Biochemist: The target is the bacterial ribonuclease VapC: MTVGGYLLDTNIVSELRRKRPEPKLLQWFEAVDDDQLYLSVLTTGEIRRGISRVKDPEKQKELSDWLEITLLPWLGSHLLSVDRHVADVWGNLCGIADRPLPTIDSLLAATAMAHHLALVTRNTSDFQFPELPIINPWDSNLR

The starting nanobody, numbered sequentially along its chain, is: DVQLVESGGGLVQPGGSLRLSCAASESEELKYKMAWYRQGPGEQRELVAVILLYDKTKYADSVKGRFTISRDNAKNMVYLLMSNLRPEDTAVYYCNRLLGEPWGQGTQVTVSS

Structural biologist: All structures and binding effects here are model predictions, and experiments might show something different.

Biochemist: The first step is K31I in CDR1 and E101T in CDR3. K31 has no steady contact, while E101 salt-bridges target R17 but sits near target E62. Do we lose affinity?

Structural biologist: No, we gain a lot of predicted affinity, and this becomes the reference. I31 packs against target L26 and E30. T101 keeps the backbone hydrogen bond to target R17 and adds another. Removing a negative charge near E62 may help, though either substitution could be responsible.

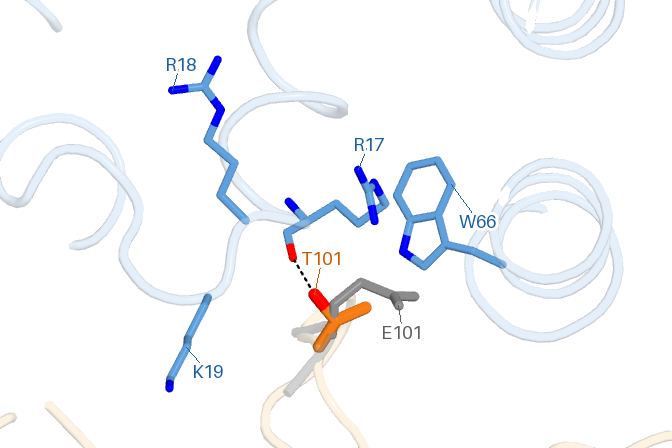
E101T beside target R17, R18, K19 and W66, with the old side chain gray, the new one orange and target residues blue. Each close-up shows one of several predicted models, with close polar atoms joined by dashes; the text counts only contacts that most of the models share.

Biochemist: Next come L52S and K58R in CDR2, with L98I and G100Y in CDR3. L52 rests on target D34 and L98 on W74; K58 and G100 only graze the target. What is the expected outcome?

Structural biologist: Probably improved binding, and all four carry into the new reference. S52 loses contact, but R58 salt-bridges target D34 and hydrogen-bonds to the W74 backbone. I98 reaches target F29 as well as W74, and Y100 lies against R18 and K19. These additions plausibly outweigh the packing lost at binder S52 and I31.

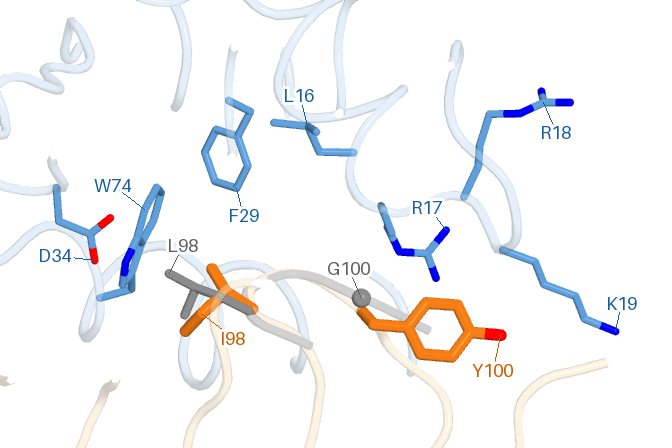
L98I and G100Y near target R18, K19, F29 and W74.

Biochemist: K56 in CDR2 salt-bridges target D33 and D35. Are K56Y and Y100V expected to increase affinity?

Structural biologist: No, a decrease is expected. Y56 packs on target A31, V32 and D33 but cannot pair charges, and the smaller V100 leaves R18 and K19. Either loss could matter.

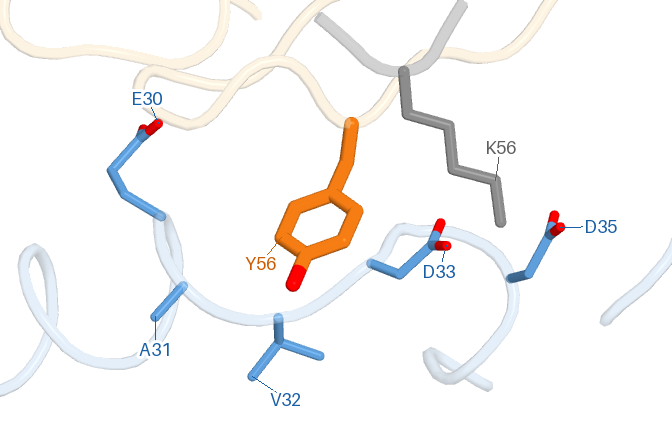
K56Y near target A31, V32, D33 and D35.

Biochemist: L53 in CDR2 brushes target E30, and I98 contacts F29 and W74. Will L53N with I98Y let the binder engage more strongly?

Structural biologist: No, much less strongly in the prediction. N53 gains a backbone hydrogen bond to target E30, but Y98 keeps only W74, and binder K33 loses some contacts. The ring may be too bulky here.

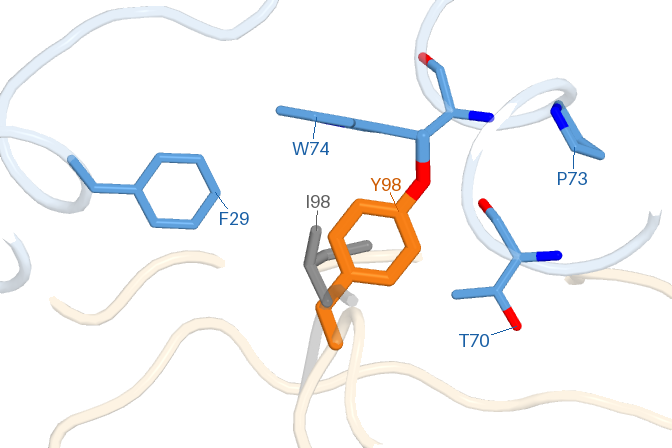
I98Y near target F29 and W74.

Biochemist: E28 in CDR1 salt-bridges target R20. What do E28Q and I98V do to the strength of the complex?

Structural biologist: Nothing notable is predicted, so the reference stays. Q28 gives up the bridge, which seems dispensable, while V98 preserves both aromatic contacts.

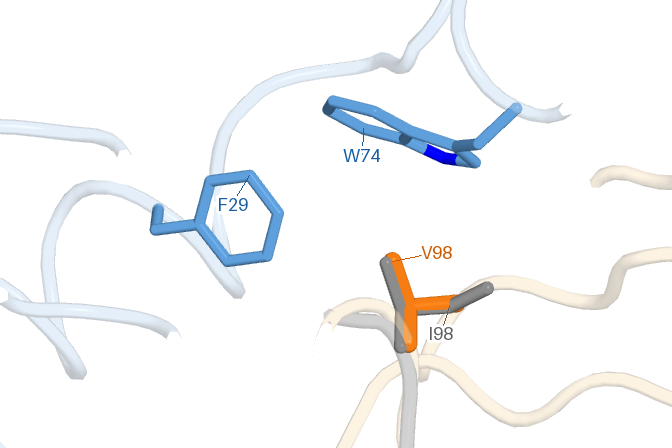
I98V beside target F29 and W74.

Biochemist: K33 in CDR1 salt-bridges target D34 and hydrogen-bonds to the backbone of F29 and V32. Is K33Y with I98D an improvement over the reference?

Structural biologist: No, it's a large predicted step backward. The variant cannot be placed reliably, so its contacts are unknown. Removing that lysine and putting a charge against aromatic rings could both be costly.

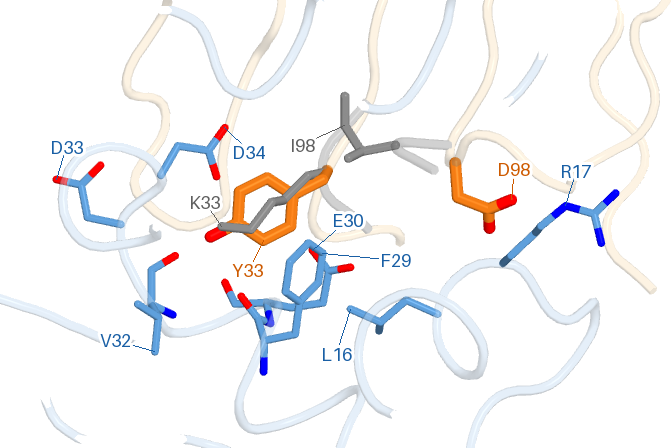
K33Y and I98D laid onto the reference pose, near target F29, V32 and D34.

Biochemist: L99 in CDR3 nestles against target L16, L71 and W74, beside Y100 on R18 and K19. With L99V and Y100D, do we lose affinity?

Structural biologist: Yes, predicted affinity falls sharply, and the pose shifts. V99 touches target L16 and F29 but no longer L71 or W74. D100 salt-bridges target R17 while approaching E62, so repulsion may compound the altered packing.

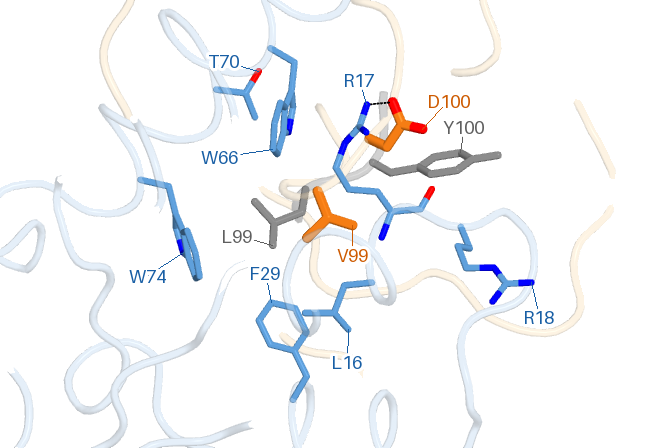
L99V and Y100D near target L16, R17, F29 and W74.

Biochemist: What is the expected outcome of E29L, T57A, R58K and I98L? Binder E29 and T57 have no steady contacts; R58 holds target D34 and W74, and I98 touches F29 and W74.

Structural biologist: Probably diminished binding. L29 and A57 stay out of contact, and L98 keeps only target W74. K58 switches to target D35 and loses the backbone bond, so arginine's branched head may suit this spot better.

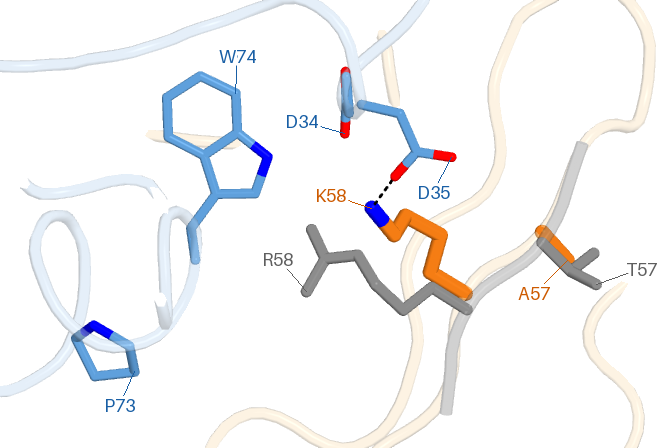
R58K and T57A near target D34, D35 and W74.

Biochemist: Y54 in CDR2 skims target E30 and A31, and L99 occupies the hydrophobic patch. Are Y54D and L99F expected to increase affinity?

Structural biologist: No, a decrease is expected. D54 makes no steady contact, while F99 keeps leucine's partners and adds target F29. The contacts don't explain the decline, though extra negative charge near an acidic surface might.

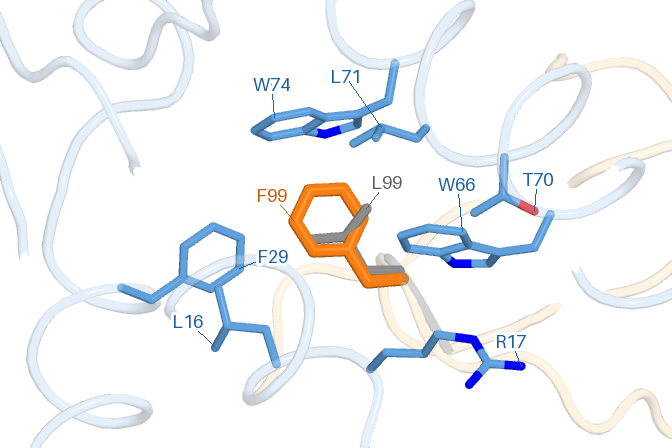
L99F among target L16, F29, L71 and W74.

Biochemist: Y32 in CDR1 rests on target L26. Will Y32D, together with Y54W, L99F and Y100F at positions we have discussed, give stronger engagement?

Structural biologist: No, the predicted engagement is weaker. W54 packs on target E30 and A31, and F99 spreads as far as V13. But D32 nearly loses target L26, and F100 leaves R18 and K19. Broader packing at 99 apparently cannot compensate.

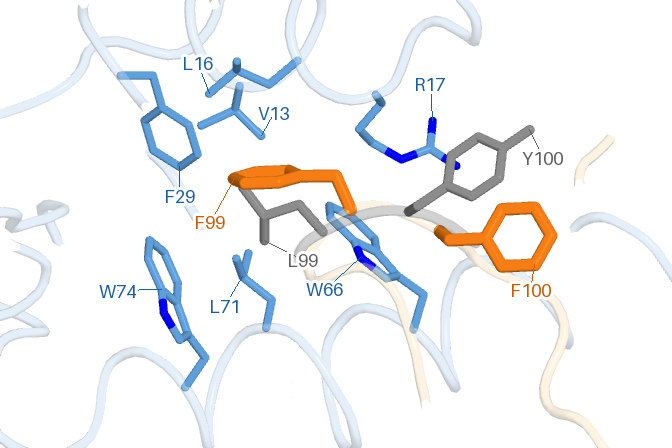
L99F and Y100F near target V13, L16, F29, W66 and W74.

Biochemist: What do I31N, R97K, I98A and L99P do to the complex? I31 now only grazes target E30, R97 in CDR3 hydrogen-bonds to the backbone of R18 and K19, and I98 and L99 share W74.

Structural biologist: They weaken it greatly in the model. N31 remains marginal and K97 loses its hold. A98 drops target F29, while P99 trades L16 for F29. Damage along three consecutive CDR3 positions is the likely cause.

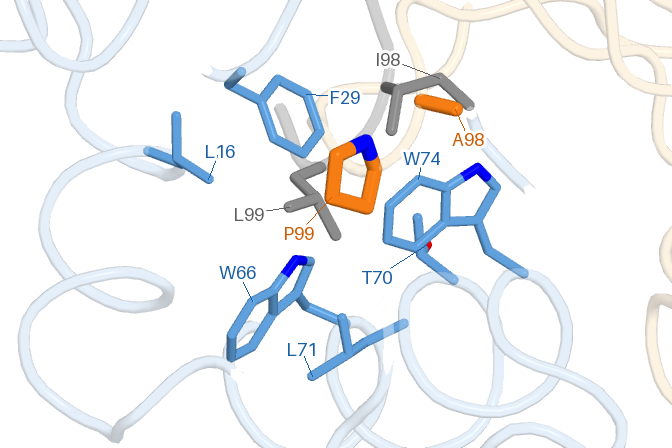
L99P and I98A near target L16, F29, L71 and W74.

Biochemist: Is I31K, D55G, Y100I and T101E an improvement? I31 and D55 touch little or nothing, Y100 covers target R18 and K19, and T101 hydrogen-bonds to R17.

Structural biologist: No, it's a predicted step backward. K31 and G55 add nothing, I100 makes only glancing contact, and binder R97 loses its backbone bonds. E101 regains the bridge to target R17 but again faces E62, which may offset it.

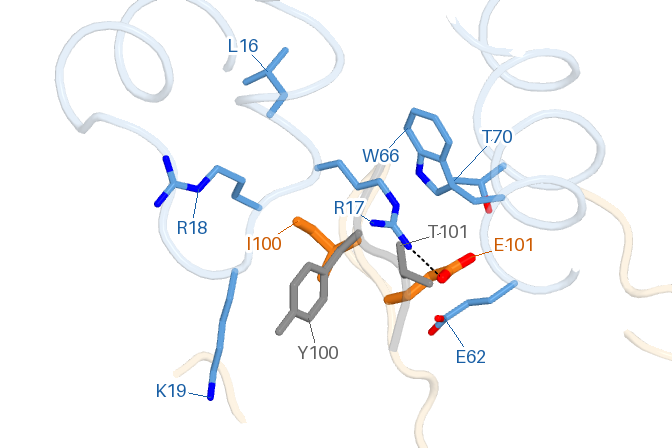
T101E and Y100I near target R17, R18, K19 and E62.

Biochemist: With K33H, L53K, I98W and L99W, do we lose affinity? That replaces the lysine on target D34, the leucine brushing E30 and both side chains on W74.

Structural biologist: Yes, predicted affinity falls a long way. K53 bonds to the target E30 backbone and both tryptophans find hydrophobic partners. However, H33 lacks lysine's salt bridge and hydrogen bonds, and binder R58 also loses its bridge to target D34. Bulk seems a poor replacement for that network.

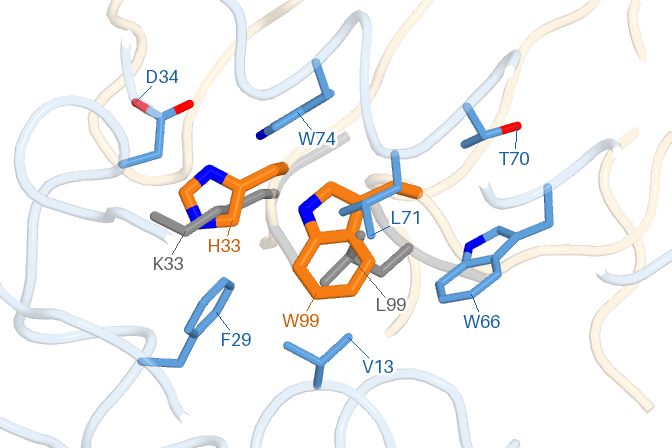
L99W and K33H near target V13, F29, D34, L71 and W74.

Biochemist: What do we expect from E28D, Y54R, T57A and I98L? E28 pairs with target R20, Y54 skims E30 and A31, T57 is free, and I98 touches F29 and W74.

Structural biologist: Probably unchanged binding, so the reference stays. R54 salt-bridges target D33 and bonds to the A31 backbone, perhaps balancing the loss of R20 by D28 and of F29 by L98. A57 touches nothing. Since T57A and I98L are tolerated here, their earlier companions R58K and E29L look more suspect.

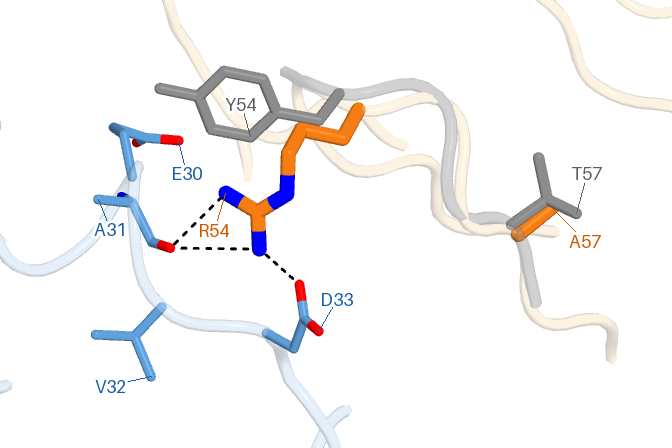
Y54R and T57A near target A31 and D33.

Biochemist: Y32 sits on target L26, and K56 pairs with D33 and D35. Are Y32I and K56Q expected to increase affinity?

Structural biologist: No, a large decrease is expected. I32 keeps target L26 and adds E30, but neutral Q56 loses both salt bridges. That points toward the missing charge, without isolating it.

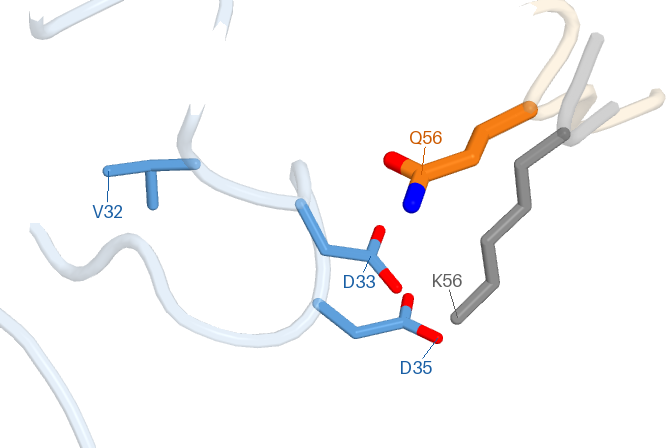
K56Q near target V32, D33 and D35.

Biochemist: Which design is best overall?

Structural biologist: The reference from the second step, carrying K31I, L52S, K58R, L98I, G100Y and E101T. Its predicted binding is far better than the starting design's, with a confidently modelled interface: DVQLVESGGGLVQPGGSLRLSCAASESEELIYKMAWYRQGPGEQRELVAVISLYDKTRYADSVKGRFTISRDNAKNMVYLLMSNLRPEDTAVYYCNRILYTPWGQGTQVTVSS

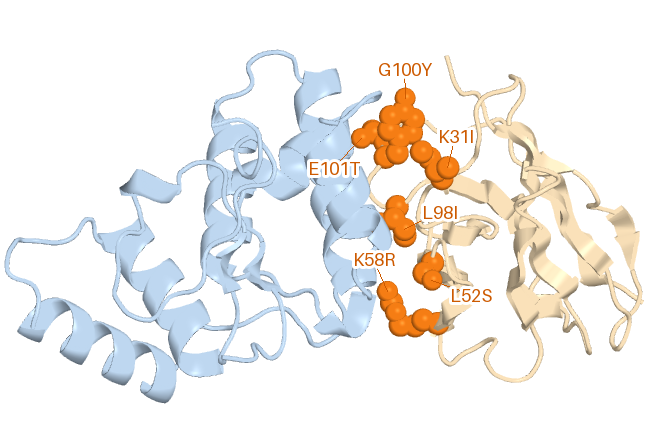
The final complex, with the target pale blue, the binder pale orange and side chains that differ from the start as orange spheres.

Biochemist: What does this target want from a binder?

Structural biologist: The predictions favor positive side chains facing the target's acidic D33, D34 and D35, supplied by binder K33, K56 and R58. For the hydrophobic patch of target L16, F29, L71 and W74, they favor medium aliphatic residues: isoleucine, valine or leucine at binder position 98, and leucine at 99. Along target R17 to K19, they favor binder R97 for backbone hydrogen bonds, Y100 for packing and neutral T101. The salt bridge from binder E28 appears optional.

Substitutions always came in groups, so individual effects remain inferences. Still, the predictions argue against removing those positive charges, placing acids near target E62, or adding large rings at binder positions 98 and 99 merely to gain contacts.